# Mutating a nanobody against a Parcubacteria mRNA interferase

The target is an mRNA interferase from the Parcubacteria group, possibly one domain of it: MYIPDQGDIIYFNFSPSVGREQKGVRPAMVISRDIFNQSSGLAVVCPITSKQKNYPFEVLVEADQIYGFALIDQARAIDYNAREFKFISRAGAALIEEIKAKFISIVS

The starting nanobody (both chains are numbered sequentially): DVQLVESGGGSVQAGGSLRLSCAASGRTIFVKVMAWFRQAPGKEREFVVAINRVFDTTSYADSVKGRFTISVDNAKDTVYLQMNSLKPEDTAVYYCAADLSDSRDPKDYAYWGLGTQVTVSS

Backbone model:
């Protein structure tokens, strides 16, 4: 059974969503570690959008099959067992560290 | 970058059929969703149909369900829109769009074609 791991890029259905939340079936990066994901049945993910907004809480994502901008300020927990998702690609270590640092800056 | 080129537009009588094509070129591996929108004179651009190539799913506007069918040739990065039982209210410029994600909102799509005119006379 596939368990989402930190750095995985998946396609996931974010709908329904409200307000400024990203919606629809779109790519997202997993930022929570596999031990949390496995024990909780949840994963914390950042949605990826094609549109650059040029603000400090977005990170360029360039991976094997995905080019876009991760929205660190829209991180949310998802129930990866309750909805269909597909693994697409895996982020490189430098990108994982960049996203972690920006997420930490929002909460520390 | 990604370029989208529509073709197949034209004039038909009500009840007729047309088939539109949209060929994508460039960095097409990054484009996972392809969609059709349309815009009649004086109206806002409206959603017609989308195909999500990751999940092989389609979504149609209610006004076209049962009459329009989208299909994709992934080897050619081309989508087709078969439009049957056309009505005068289907008259519009039809635009191909592409993005990472599904949406019915035209503002969410990164790439657009220049459009092809469809005219349905009564």
């Amino acid at each position: 059974m596939y368990i989402p791991d930190q750095g995985d890029i998946i396609y996931f259905n974010f709908s329904p969503s409200v307000g400024r939340e990203q919606k629809g079936v779109r790519p997202a990066m997993v930022i929570s570690r596999d031990i949390f994901n496995q024990s909780s049945g949840l994963a914390v993910v950042c949605p990826i959008t094609s549109k650059q907004k040029n603000y400090p809480f977005e990170v360029l994502v360039e991976a094997d099959q995905i080019y876009g901008f991760a929205l660190i300020d829209q991180a949310r927990a998802i129930d990866y067992n309750a909805r269909e998702f597909k693994f697409i690609s895996r982020a490189g270590a430098a990108l994982i560290e960049e996203i972690k640092a920006k997420f930490i800056s929002i909460v520390s | 970058d990604v370029q989208l080129v529509e073709s197949g537009g034209g004039s038909v009588q009500a009840g007729g059929s047309l088939r539109l094509s949209c060929a994508a070129s460039g960095r097409t591996i990054f484009v996972k969703v392809m969609a059709w929108f349309r815009q009649a004179p004086g109206k806002e651009r409206e959603f017609v149909v989308a195909i999500n190539r990751v999940f092989d799913t389609t979504s149609y506007a209610d006004s076209v369900k049962g009459r329009f069918t989208i299909s994709v040739d992934n080897a050619k990065d081309t989508v087709y829109l078969q439009m049957n039982s056309l009505k005068p209210e289907d008259t519009a410029v039809y635009y191909c769009a592409a993005d990472l994600s599904d949406s019915r909102d035209p503002k969410d799509y990164a790439y657009w074609g220049l459009g092809t005119q469809v005219t349905v006379s009564s």

Nothing here is measured experimentally; all structures and binding effects are computational predictions.

## 1. Lys32Ile + Asn52Ile

With Lys32Ile + Asn52Ile, predicted affinity decreases sharply. In the parent sequence, here the starting nanobody, Lys32 of CDR1 rests against the target's Tyr11, and Asn52 of CDR2 only grazes its Val25. Both polar side chains become branched hydrocarbons, which may fit poorly here. The candidate has no reliable binding pose, so neither mutation can be singled out.

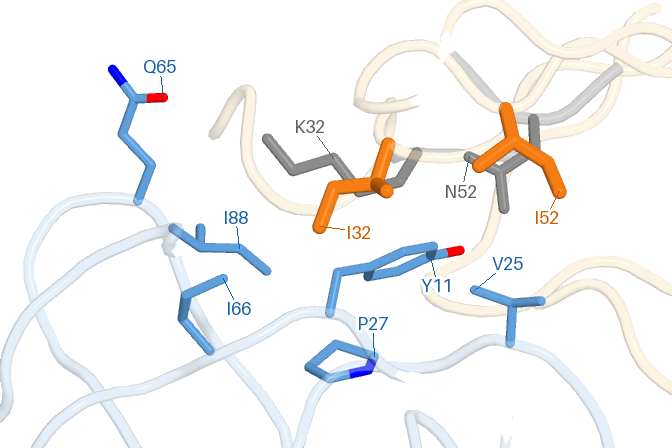
Lys32Ile + Asn52Ile near target Tyr11 and Val25, with old side chains in gray, new ones in orange and target residues in blue. The close-ups each come from a single predicted structure, whose polar contacts are dashed; the description keeps to bonds found in a majority of the models.

## 2. Arg27His + Ser101Asp + Asp108Lys

The predicted effect of Arg27His + Ser101Asp + Asp108Lys is strongly negative. The parent's Arg27 (CDR1) forms a salt bridge with target Glu62, while in CDR3 Ser101 hydrogen-bonds to target Arg26 and Asp108 brushes target Ser50 and Lys51. Histidine is mostly uncharged, and a lysine could repel Lys51, but without a dependable model of the complex these remain guesses.

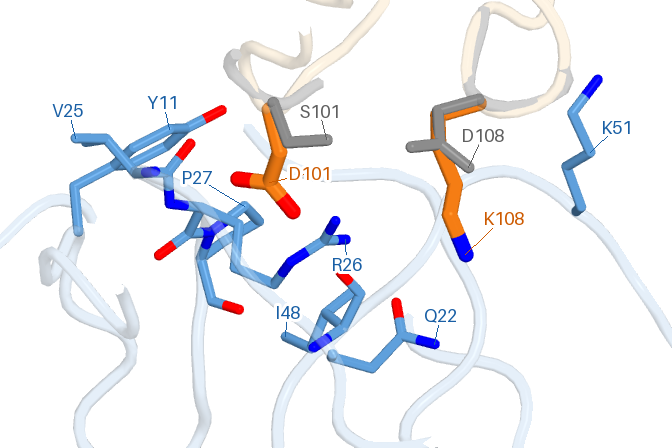
Ser101Asp + Asp108Lys, overlaid on the parent's pose, near target Arg26 and Lys51.

## 3. Asp108Val

Asp108Val leaves predicted affinity essentially unchanged. Valine, like the aspartate, only skims the target's Lys51, suggesting that this charge contributes little in the current pose. In CDR2, Val54 gains contact with target Ile88 and Phe55 loses target Lys86. The parent sequence stays.

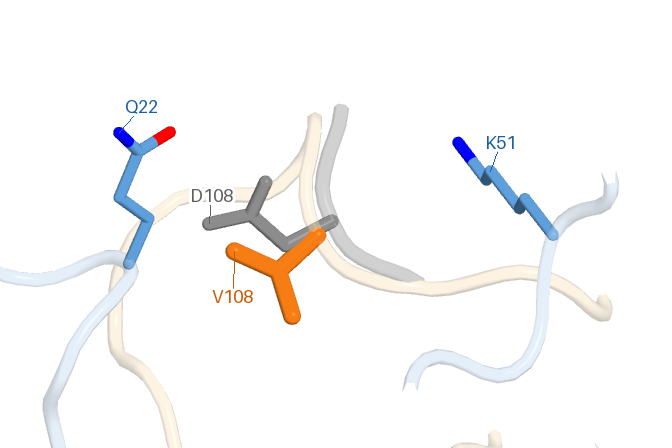
Asp108Val with target Gln22 and Lys51.

## 4. Phe55Tyr + Leu100Thr + Ser101Gly

After Phe55Tyr + Leu100Thr + Ser101Gly, the modelled interface deteriorates badly. The parent's Phe55 lies among target Tyr11, Val25, Glu84, Phe85 and Lys86, and its Leu100 (CDR3) covers target Pro27, Thr49 and Ser50. The mutations add hydroxyl groups at both nonpolar positions and remove the side chain that bonds to target Arg26. Any of these could explain why no convincing pose emerges.

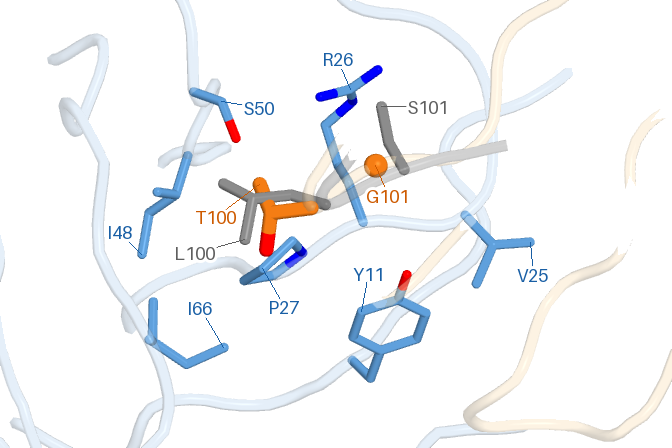
Leu100Thr + Ser101Gly near target Arg26, Pro27 and Ser50.

## 5. Phe30Lys + Val54Ile + Ser101Lys

Phe30Lys + Val54Ile + Ser101Lys has a roughly neutral predicted effect, although the nanobody shifts position. In CDR1, Phe30 lies along target Gln65, Ile66 and Tyr67; the lysine keeps Tyr67 and hydrogen-bonds to the backbone of target Ser50. Ile54 retains target Tyr11 and trades Lys86 for Ile88. Lys101 brings a like charge close to target Arg26, and Arg27 loses its salt bridge. New contacts, from Ile29 to target Tyr67 and Tyr111 to target Lys51, may compensate. The mutations are not kept.

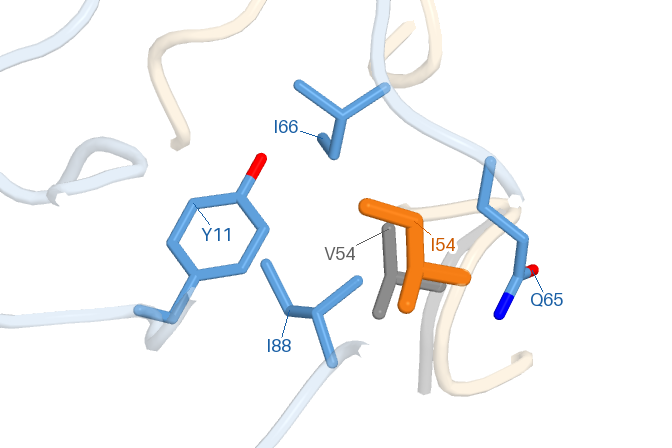
Val54Ile near target Tyr11 and Ile88, with the parent overlaid on the new pose.

## 6. Phe55Arg + Tyr109Arg

Predicted affinity decreases steeply for Phe55Arg + Tyr109Arg. Phe55 normally sits beside target Lys86, and Tyr109 (CDR3) makes a backbone hydrogen bond with target Lys51. Replacing aromatic rings with positive charges near these lysines plausibly costs packing and adds repulsion, though the candidate yields no trustworthy pose to check.

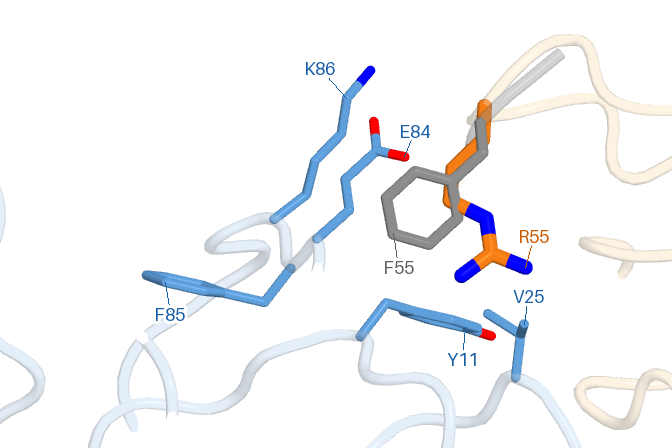
Phe55Arg, overlaid on the parent's pose, among target Tyr11, Val25, Glu84, Phe85 and Lys86.

## 7. Asp102Glu

The modelled interface is about as good with Asp102Glu as without it. This CDR3 residue hydrogen-bonds to target Val25 backbone to backbone, which glutamate does equally well. Its other contact with Val25 goes, while Val54 reaches target Ile88. A main-chain interaction probably explains the tolerance, and the parent is retained.

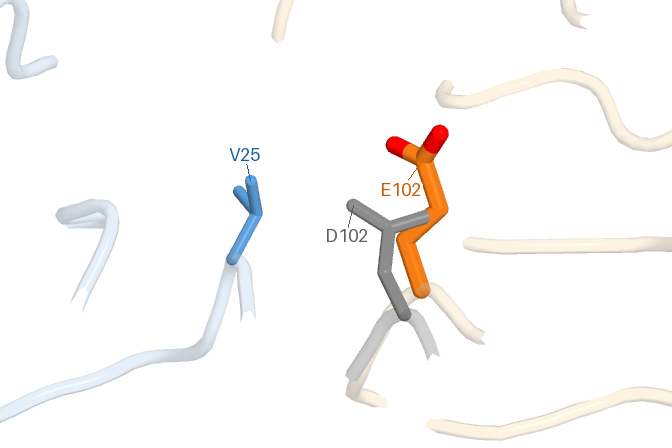
Asp102Glu beside target Val25.

## 8. Asp99Thr + Ser101Asn

Asp99Thr + Ser101Asn has a large negative predicted effect. In the parent's CDR3, Asp99 hydrogen-bonds to target Ser50 and Ser101 to target Arg26. The replacements can also form hydrogen bonds, yet the complex cannot be modelled with confidence. Polarity alone seems insufficient, perhaps because reach and geometry matter too.

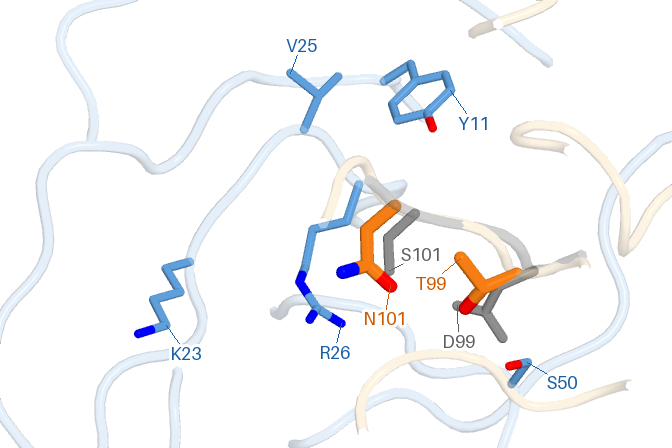
Asp99Thr + Ser101Asn near target Arg26 and Ser50.

## 9. Lys32Pro + Ser101Glu

For Lys32Pro + Ser101Glu, predicted affinity holds about steady. Proline preserves the contact with target Tyr11, and Glu101 turns the hydrogen bond with target Arg26 into a salt bridge. Phe30 leaves target Tyr67 for Tyr11 and Ile88, and its backbone bonds to that of target Gln65. However, Arg27 loses its salt bridge with target Glu62. Gains and losses appear to cancel, so the starting sequence remains the parent.

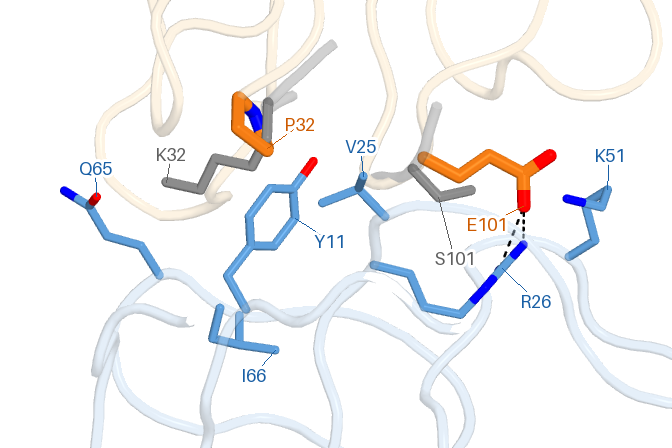
Lys32Pro + Ser101Glu near target Tyr11 and Arg26.

## 10. Val33Ile + Lys107Asn

With Val33Ile + Lys107Asn, the modelled interface improves. Position 33 in CDR1 makes no lasting target contact with either side chain. In CDR3, Lys107 only grazes target Lys51, whereas Asn107 makes a backbone hydrogen bond with it, and Leu100 now also reaches target Ile48. Removing a positive charge near Lys51 may help, but the mutations are not tested separately. This candidate becomes the parent sequence.

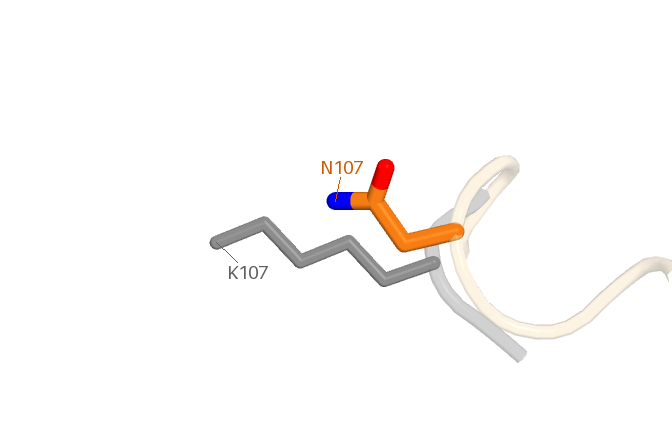
Lys107Asn, with no target residue close enough to be drawn.

## 11. Phe30Val + Ser101Asp

Predicted affinity decreases with Phe30Val + Ser101Asp. The smaller Val30 keeps target Tyr67 but gives up Gln65 and Ile66. Asp101 does form a salt bridge with target Arg26, while the Arg27 bridge to target Glu62 and the Tyr109 bond to target Lys51 disappear. The new charge pair apparently cannot cover these losses, and the parent stays.

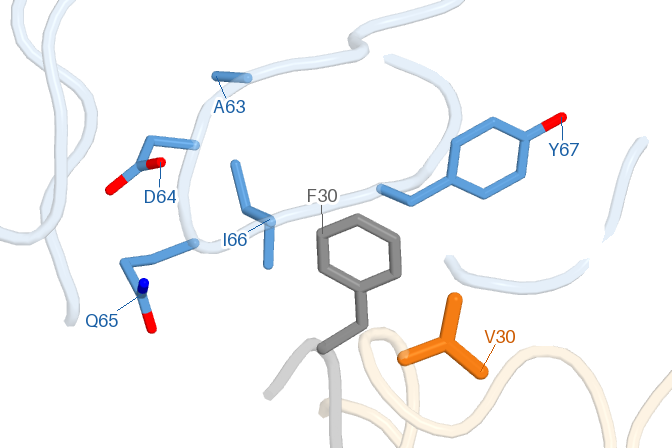
Phe30Val alongside target Gln65, Ile66 and Tyr67.

## 12. Ile29Arg + Lys32Gly + Phe55His

Ile29Arg + Lys32Gly + Phe55His makes the modelled interface deteriorate severely. In the parent, Ile29 (CDR1) touches target Gln65, and Lys32 hydrogen-bonds to it while leaning on target Tyr11. Arginine adds a charge, glycine removes a side chain, and histidine offers a smaller, more polar ring than Phe55. Weaker packing around Tyr11 is a reasonable suspicion, but there is no credible pose to inspect.

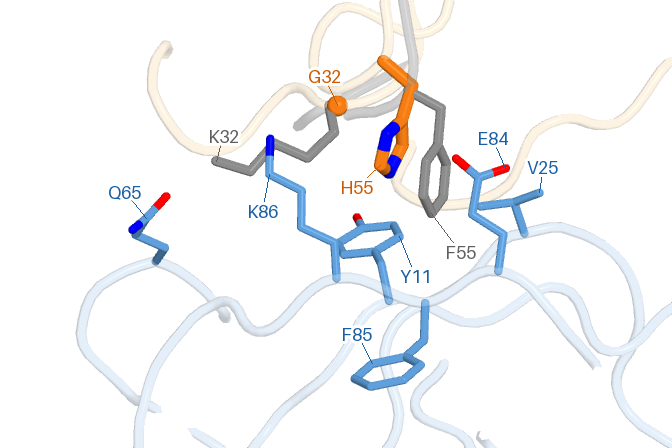
Lys32Gly + Phe55His, overlaid on the parent's pose, near target Tyr11, Gln65 and Phe85.

## 13. Leu100Gln

On its own, Leu100Gln has a strongly negative predicted effect. The leucine fits against target Pro27, Ile48, Thr49 and Ser50, with a backbone hydrogen bond to target Tyr11. Glutamine abandons these and hydrogen-bonds to target Arg26 and the Val25 backbone instead. The nanobody shifts, breaking its links from Arg27 to Glu62, Phe30 to Ile66 and Asn107 to Lys51. Leu100 looks like a hydrophobic anchor that new hydrogen bonds cannot replace.

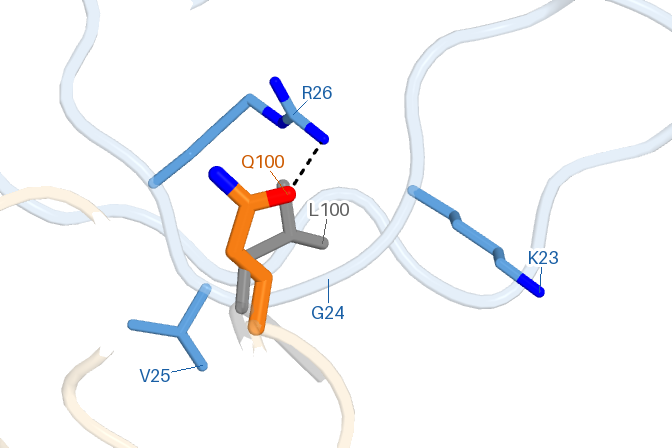
Leu100Gln near target Val25 and Arg26, with the parent overlaid on the new pose.

## 14. Val54Ile + Phe55Val

Val54Ile + Phe55Val brings a large decrease in predicted affinity. Both parent residues contact target Tyr11 and Lys86, and the candidate finds no well-defined pose. Since Ile54 is tolerated in candidate 5, albeit with other mutations, suspicion falls more on Val55, which is probably too small to span the surface that phenylalanine covers.

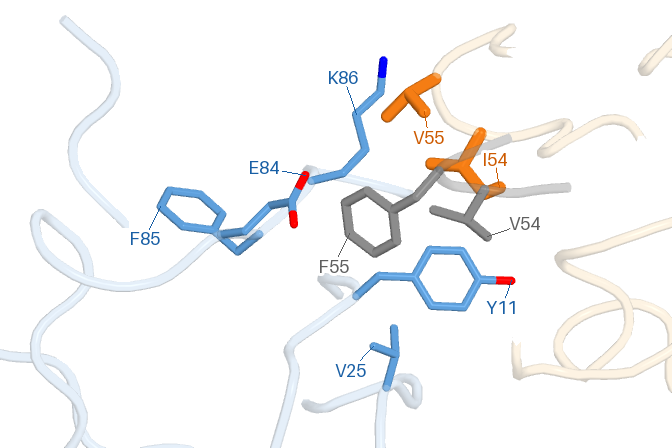
Val54Ile + Phe55Val near target Tyr11, Phe85 and Lys86.

## 15. Lys32Pro + Asn52Asp + Ser101Glu

The predicted effect of Lys32Pro + Asn52Asp + Ser101Glu is positive. Pro32 gives up the hydrogen bond to target Gln65 but stays against target Tyr11. Where Asn52 hardly meets the target, Asp52 contacts Tyr11 and hydrogen-bonds to it. Glu101 forms a salt bridge with target Arg26 and a hydrogen bond with target Thr49. Phe30 trades target Tyr67 for Tyr11, Pro27 and a backbone bond to Gln65, while Arg27 loses target Glu62.

Comparison with candidate 9 points toward Asp52, but the parent also differs, so the credit remains shared. All three mutations are carried forward.

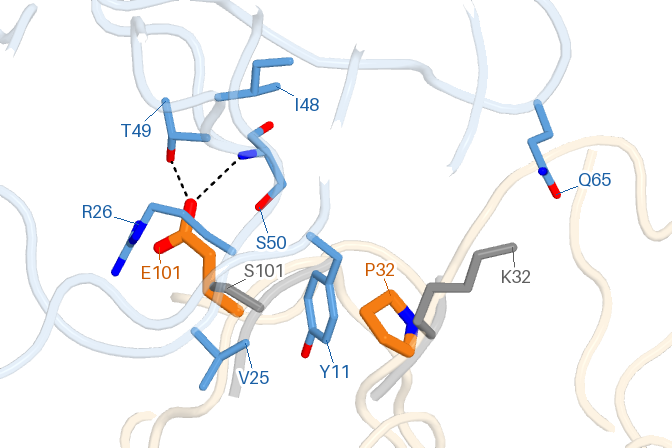
Lys32Pro + Ser101Glu near target Tyr11, Arg26 and Thr49.

## 16. Val31Leu

Val31Leu increases predicted affinity. Neither side chain at this CDR1 position touches the target consistently, so direct contacts do not explain the gain. Leucine might help shape the loop between Phe30 and Pro32. The mutation is kept.

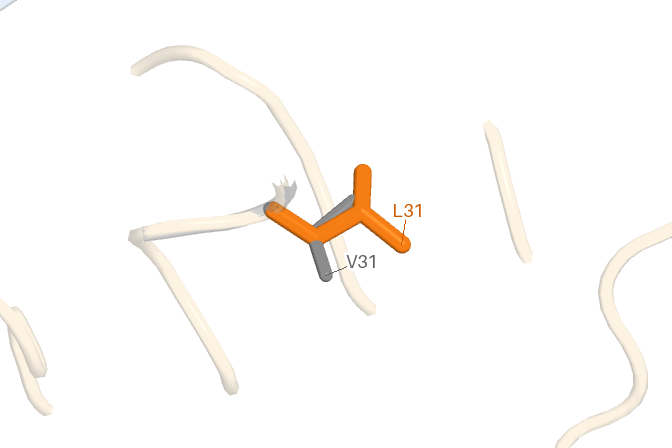
Val31Leu, with no target residue near enough to be shown.

## The resulting design

Candidate 16 is the best overall, carrying Val31Leu + Lys32Pro + Val33Ile + Asn52Asp + Ser101Glu + Lys107Asn. Its modelled interface is confident and much improved over the start.

Final sequence: DVQLVESGGGSVQAGGSLRLSCAASGRTIFLPIMAWFRQAPGKEREFVVAIDRVFDTTSYADSVKGRFTISVDNAKDTVYLQMNSLKPEDTAVYYCAADLEDSRDPNDYAYWGLGTQVTVSS

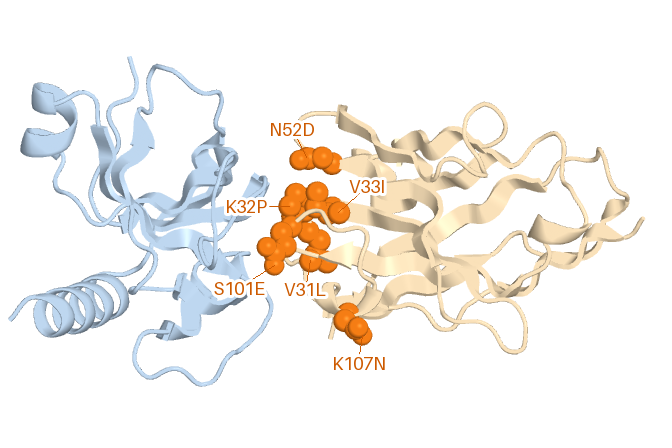
The whole final complex, with the target pale blue, the nanobody pale orange and side chains that differ from the start as orange spheres.

## What this target wants

The predictions favor nonpolar coverage of the target's strands around Tyr11. The binder's Phe30, Pro32, Val54 and Phe55 all meet that tyrosine, with Phe30 extending to target Pro27, Ile66 and Ile88, and Phe55 to target Val25, Glu84, Phe85 and Lys86. The clearest requirement is a hydrophobic side chain at binder position 100, where leucine covers target Pro27, Thr49 and Ser50.

Around this core, the models favor well-placed acidic side chains on the binder: Asp52 bonds to Tyr11, Asp99 to Ser50, and Glu101 to Arg26 and Thr49. Asp108 also pairs with target Lys51 in the final model, though it is dispensable in the starting one, and the original Arg27 salt bridge is not needed. Leu31, which lacks steady target contact, is favored as well.

The predictions argue against making Leu100 polar and, less directly, against replacing Phe55 or shrinking Phe30 to valine, changes tried only in combinations. They also discourage adding positive charge near target Lys51 or trading nonpolar packing for an extra salt bridge or hydrogen bond.